Engineer: The target is the HTH-type transcriptional regulator CymR from Verrucomicrobiota, with this sequence: MVLTRRSKYALRALIYLARVRGTGAVLIGEIAEKERIPKKFLEAILLELKNKGILESRRGKGGGYQLAESADKVMVGQIIRLMDGPIAPVRCVSPTAYAPCDDCPNEETCTIRVIMREIRAKICEVVDRTSLSDLVEREEQLRLAANRALSFDI

The starting minibinder is: GLSRKERERLADEVQEAIDRVWEIGEELHELMEEYGADERSERIFARLMKITKELFKIRDELLA

The predicted pose of the binder on its target:
Amino acid sequence: MVLTRRSKYALRALIYLARVRGTGAVLIGEIAEKERIPKKFLEAILLELKNKGILESRRGKGGGYQLAESADKVMVGQIIRLMDGPIAPVRCVSPTAYAPCDDCPNEETCTIRVIMREIRAKICEVVDRTSLSDLVEREEQLRLAANRALSFDI
Amino acid sequence: GLSRKERERLADEVQEAIDRVWEIGEELHELMEEYGADERSERIFARLMKITKELFKIRDELLA
Repeated sequence: MVLTRRSKYALRALIYLARVRGTGAVLIGEIAEKERIPKKFLEAILLELKNKGILESRRGKGGGYQLAESADKVMVGQIIRLMDGPIAPVRCVSPTAYAPCDDCPNEETCTIRVIMREIRAKICEVVDRTSLSDLVEREEQLRLAANRALSFDI
Repeated sequence: GLSRKERERLADEVQEAIDRVWEIGEELHELMEEYGADERSERIFARLMKITKELFKIRDELLA
């Protein structure tokens, strides 16, 4: 399963907002520039995230967007579902594939479906246990590791 | 009325529509960058984003 560009843009914007939390609302133009997201798509994404209570906005001069809740309460899987709908590597383990597969193939004996159901469960386990806070922390750890690898001590 | 199973099936179809409309928007945006945006292309793009917004609402209502 490949994340849509829409989901990737949403996550990049949210990680940025989590990183700069405490500096007040952030203008759309700043997010677009810093994260290299086309502003026209970003506007639609941020509005949907606001409508779902992930973001809040301020109007007027000095306005923009900020997280409506703590970054440690916003999970990656939540964002993927808001943008792309149900997480399903194949149709037979999604709400829609559940319906077609149940109507056509023998669900009780489909070993491929059993494996795909397990794959979906592992994907959900990862994305539903990973917060925006976790991603910001991992980014910092990766940066420190990269700097350590570039340091050559004697 | 519609069962939960039927609503979820329809919501998945709506999600496919969202993805397709968004892809059209991406293609249009690339052409606007390559050949220059004009009033018509900007208006069409705005309509595509508005359609996407409405499709999100429909999906949410189906899943409520």

Analyst: All structures and binding effects here are computed rather than measured, so they may be mistaken.

Engineer: What does D12E/E42L do to the binder?

Analyst: It comes out level in the prediction, so the starting design remains the current lead. Glu12 loses aspartate's hydrogen bond to target Thr96 but rests against Thr96 and Ala97. Leu42 gives up a salt bridge to target Lys40, apparently a dispensable one.

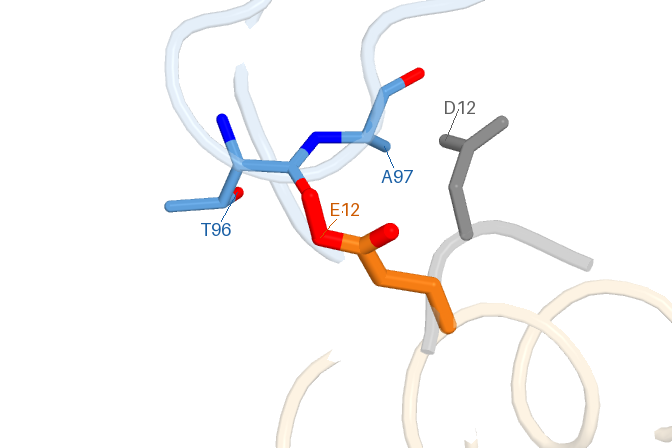
D12E beside target Thr96 and Ala97, with the old side chain gray, the new one orange and target residues blue. Only one of the repeated predictions is pictured each time, with dashes for its possible hydrogen bonds; the description keeps to bonds found in a majority of the models.

Engineer: And E26Y/D60M, one swap on each helix?

Analyst: The calculation disfavors it and finds no reliable binding pose. The swaps remove salt bridges from Glu26 to target Arg5 and from Asp60 to target Lys52. Either loss could matter.

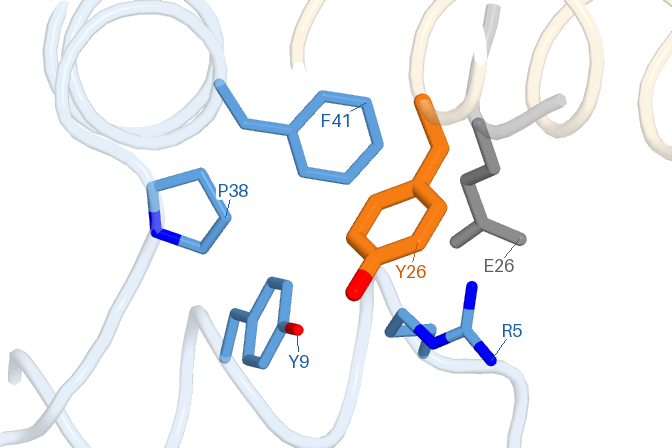
E26Y with target Arg5, Tyr9, Pro38 and Phe41.

Engineer: How does E30L/F56V fare?

Analyst: It falls behind in the prediction, with no trustworthy placement. Glu30 only grazes target Arg5, whereas Phe56 lies against target Glu48 and Met83. Valine may be too short to replace that ring.

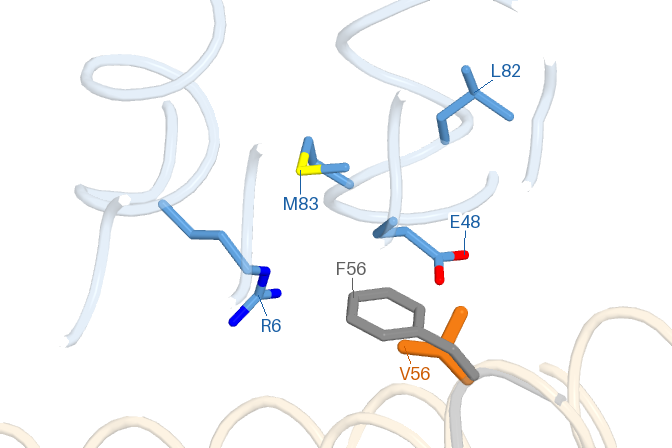
F56V, overlaid on the current lead's pose, near target Arg6, Glu48, Leu82 and Met83.

Engineer: What about R9H/D12E, both on the first helix?

Analyst: The calculation shows no real change. His9, like the arginine, hardly reaches the target. Glu12 trades target Thr96 for Ala97, and binder Glu13 gains a salt bridge to target Arg91, without net benefit.

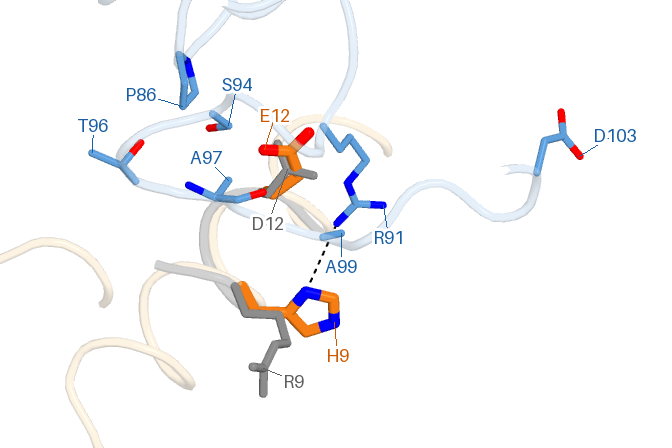
R9H and D12E near target Arg91, Thr96 and Ala97.

Engineer: Suppose the mutant is E30L/E42A?

Analyst: It ties with the current lead in the prediction. Neither new side chain holds a steady contact, and losing the bridge to target Lys40 is again tolerated. Since Leu30 is acceptable here, Val56 becomes the likelier problem in E30L/F56V.

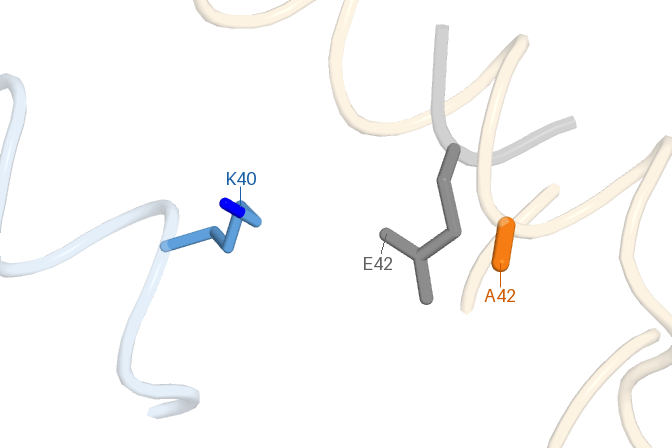
E42A beside target Lys40.

Engineer: What happens with K53N alone?

Analyst: It comes out far ahead in the prediction and becomes the current lead. Lys53 leans on target Leu47. Asn53 keeps that contact, sits against target Ala44 and hydrogen-bonds to its backbone, while binder Met49 gains contact with target Lys40 and Ala44. The short amide probably anchors the second helix better than a long, flexible lysine.

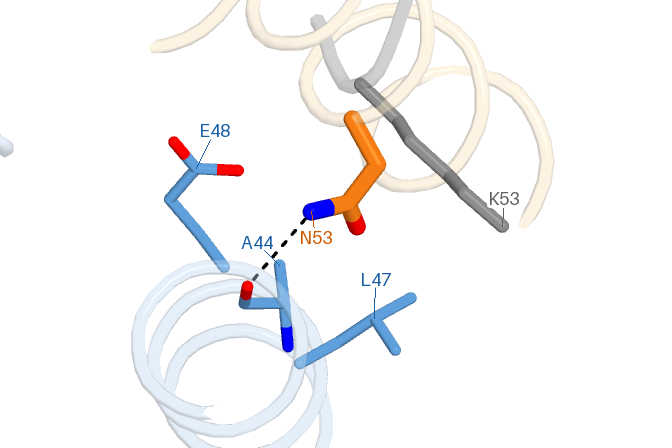
K53N with target Ala44, Leu47 and Glu48.

Engineer: And E30D/N53A on that background?

Analyst: This mutant is disfavored by the calculation. Asp30 only brushes target Arg5, as the glutamate does. Ala53 loses the hydrogen bond and the packing at target Ala44 and Leu47, which suggests that shortness alone is insufficient. Binder Arg59 also loses a salt bridge to target Glu48.

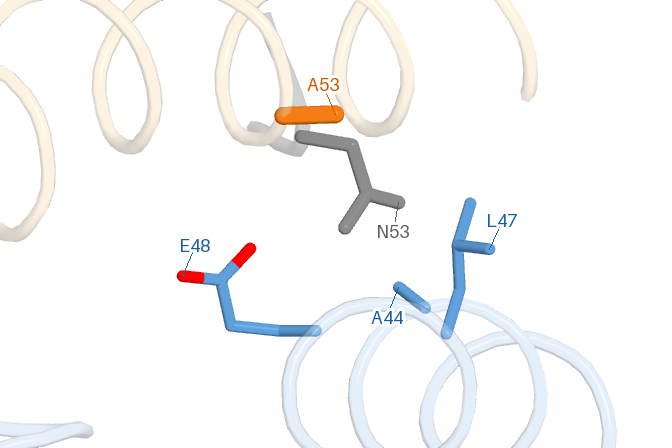
N53A with target Ala44, Leu47 and Glu48.

Engineer: What does I18W do in the first helix?

Analyst: It lands far behind in the prediction, without a credible pose. Ile18 scarcely contacts target Arg6, so little direct contact is at stake. Tryptophan's bulk may crowd the interface or disturb the binder's own helix packing.

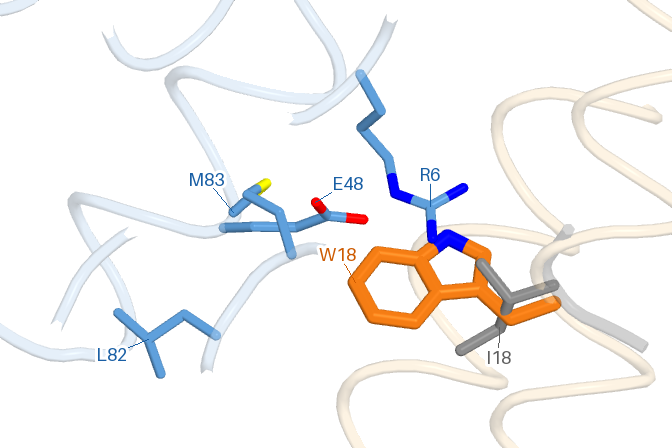
I18W near target Arg6, Glu48, Leu82 and Met83.

Engineer: How about R9E/A46S?

Analyst: The calculation favors it, making it the current lead. Neither old residue has a steady target contact, while Glu9 just reaches target Thr96 and Ser46 just reaches target Lys40. Such faint contacts don't explain the gain, and neither swap can claim it alone.

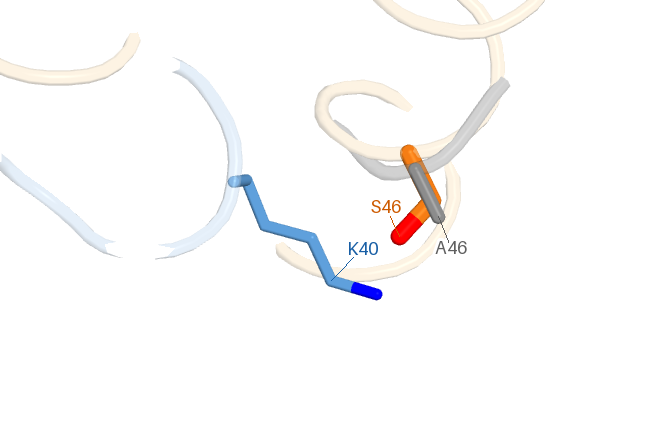
A46S beside target Lys40.

Engineer: Where does I18L/F56A leave things?

Analyst: Far behind in the prediction, with no dependable pose. Alanine removes the ring that lies against target Glu48, echoing the valine mutant. Leu18 changes the shape at another seemingly sensitive position, so both may contribute.

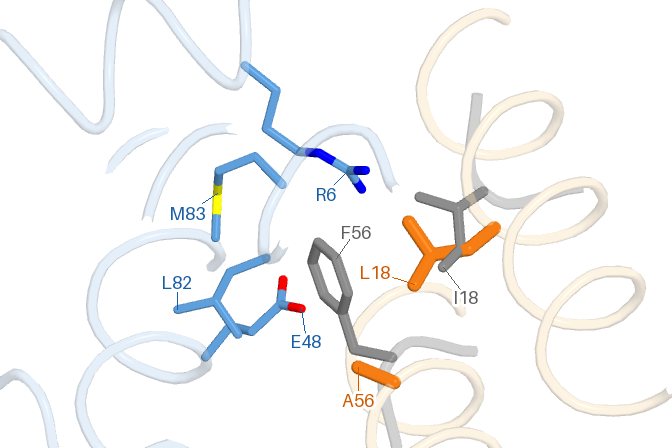
I18L and F56A near target Arg6, Glu48, Leu82 and Met83.

Engineer: What if E9R/N53K restores two starting residues?

Analyst: The calculation strongly disfavors that. Arg9 makes no lasting contact. Lys53 still touches target Ala44 and Leu47 but lacks the backbone hydrogen bond, and binder Met49 loses Ala44. Given the result for K53N alone, position 53 is the likelier cause.

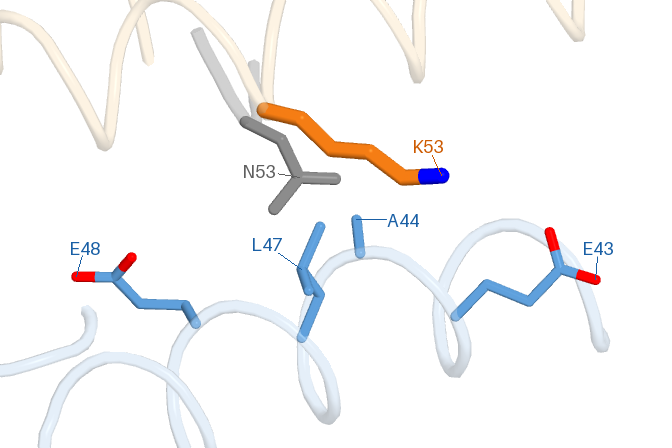
N53K with target Glu43, Ala44, Leu47 and Glu48.

Engineer: And Q15E/S46P?

Analyst: It trails by a wide margin in the prediction, and no convincing pose emerges. Gln15 hydrogen-bonds to the backbone of target Met83 and packs against Asp84 and Gly85. Glutamate cannot donate that bond and brings negative charge near Asp84, while proline may distort the second helix.

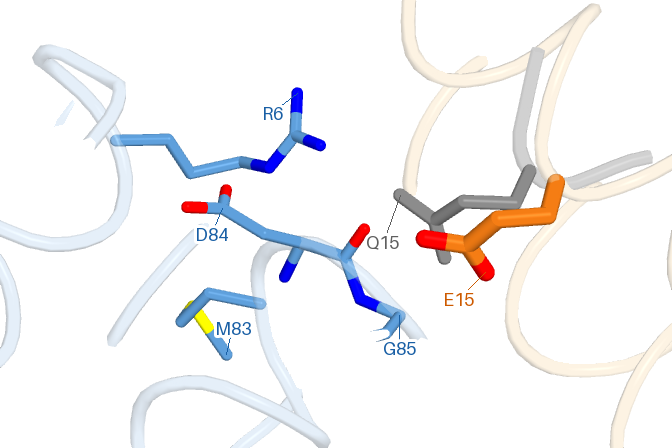
Q15E with target Arg6, Met83, Asp84 and Gly85.

Engineer: How does D12A/N53K compare?

Analyst: It is heavily disfavored by the calculation. Ala12 still touches target Ala97 but loses aspartate's hydrogen bonds to Thr96 and the Ala97 backbone. Lys53 again forfeits the bond to target Ala44, a loss shared with E9R/N53K.

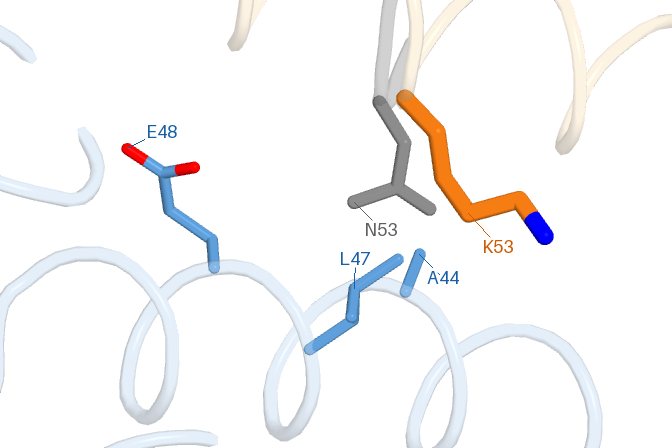
N53K beside target Ala44, Leu47 and Glu48.

Engineer: What comes of E16N/F56W?

Analyst: The prediction puts it far behind. Trp56 spreads across target Arg6, Ala44, Glu48 and Met83, where phenylalanine touches just Glu48, and Asn16 drops a salt bridge to target Arg91. Either swap could be responsible, but broader contact evidently guarantees nothing.

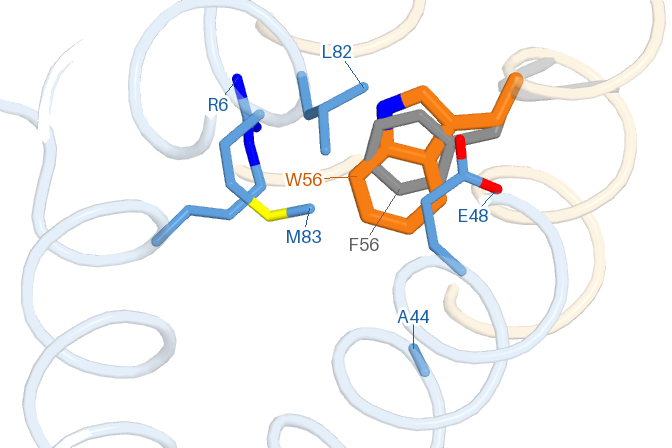
F56W with target Arg6, Ala44, Glu48, Leu82 and Met83.

Engineer: What about D12Y/F45L?

Analyst: It comes out ahead in the prediction and takes over as the current lead. Tyr12 exchanges aspartate's hydrogen bonds for packing against target Arg91 and Ala97, and a ring plausibly suits arginine's flat end. Leu45 keeps target Lys40 but lets go of Phe41. The credit can't be divided. Binder Glu16 loses its bridge to Arg91 here too, which casts suspicion on Trp56 in E16N/F56W.

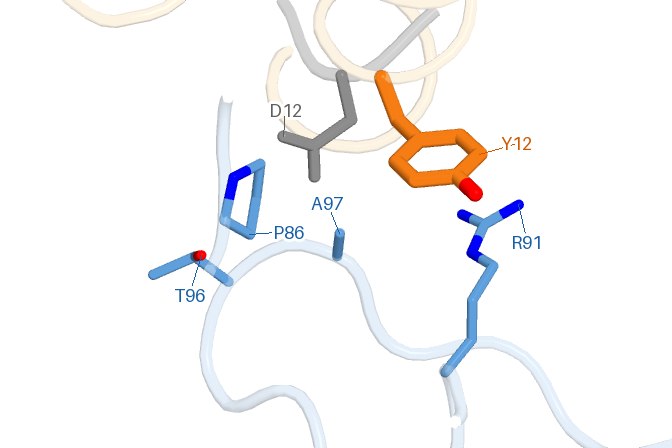
D12Y with target Pro86, Arg91, Thr96 and Ala97.

Engineer: And E26S/L45Y from there?

Analyst: The calculation disfavors it sharply and cannot place the binder with confidence. Serine may be too short to reach target Phe41 as Glu26 does. Position 45, against target Lys40, accepts phenylalanine and leucine, so any trouble there might come from tyrosine's hydroxyl.

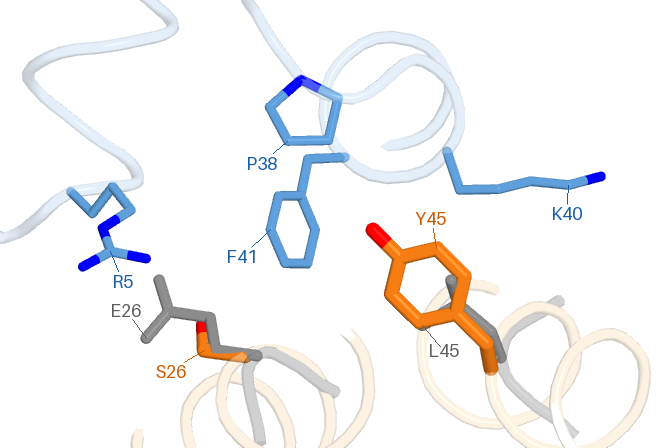
E26S and L45Y near target Arg5, Pro38, Lys40 and Phe41.

Engineer: How does D19G/E30N do?

Analyst: It comes out behind in the prediction. Asp19 loses its salt bridge to target Arg6, and Glu30 loses the one it now makes to target Arg5. Those arginines probably want acidic partners, though position 30 tolerates leucine in an earlier background, and glycine may also loosen the helix.

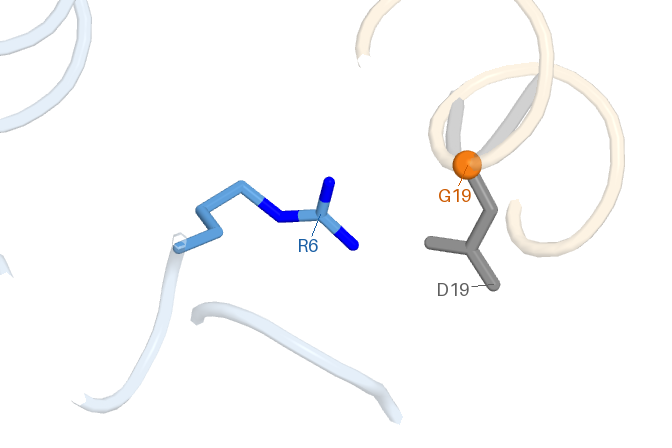
D19G beside target Arg6.

Engineer: What does Y12Q/M49D give?

Analyst: A mutant far behind in the prediction, with no reliable pose. Gln12 removes the ring from target Arg91 and Ala97. Met49 nestles among target Lys40, Phe41 and Ala44, where a short, charged aspartate would probably be costly to bury.

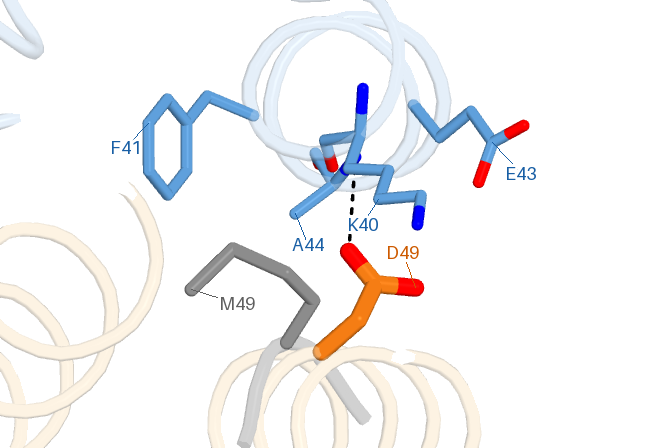
M49D with target Lys40, Phe41, Glu43 and Ala44.

Engineer: And E9W/K57L?

Analyst: The calculation finds it about even, so the current lead stands. Glu9 grazes target Arg91, and Trp9 makes no steady contact. Leu57 only skims target Asn51, as the lysine does. Both positions seem peripheral.

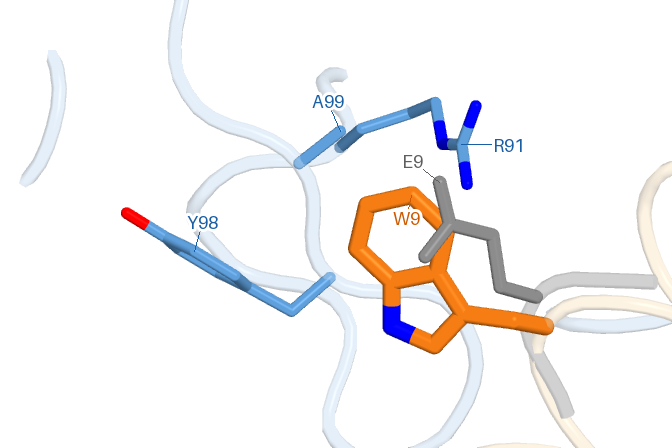
E9W near target Arg91, Tyr98 and Ala99.

Engineer: Which design is best overall?

Analyst: The one carrying R9E/D12Y/F45L/A46S/K53N, which comes out far ahead of the start in the prediction and has a confidently modelled interface: GLSRKEREELAYEVQEAIDRVWEIGEELHELMEEYGADERSERILSRLMKITNELFKIRDELLA

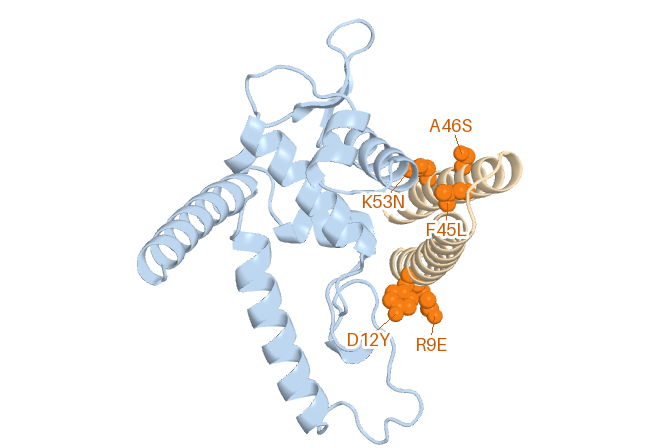
The final complex, with the target pale blue, the binder pale orange and side chains that differ from the start as orange spheres.

Engineer: So what does this target want from a binder?

Analyst: The predictions most clearly favor asparagine at binder position 53, bonded to the backbone of target Ala44 and resting on Leu47. Around it, they favor nonpolar packing: Met49 against target Lys40, Phe41 and Ala44, Leu45 against Lys40, and Phe56 against Glu48. In the final model, binder Ser46 also hydrogen-bonds to Lys40, and binder Arg59 pairs with Glu48.

On the first helix, they favor Tyr12 against target Arg91, the Gln15 amide at the backbone of target Met83, and acids at 19 and 30 facing target Arg6 and Arg5. Binder Trp22, Glu26 and His29 cover target Phe41, although Trp22 and His29 are never varied.

The calculation disfavors tryptophan at 18 and lysine or alanine at 53. It also disfavors mutants that resize Phe56, replace Glu26, put acids at 15 or 49, or place glycine or proline within the helices, though that evidence comes from paired swaps. Positions 9, 42 and 57 appear the most forgiving.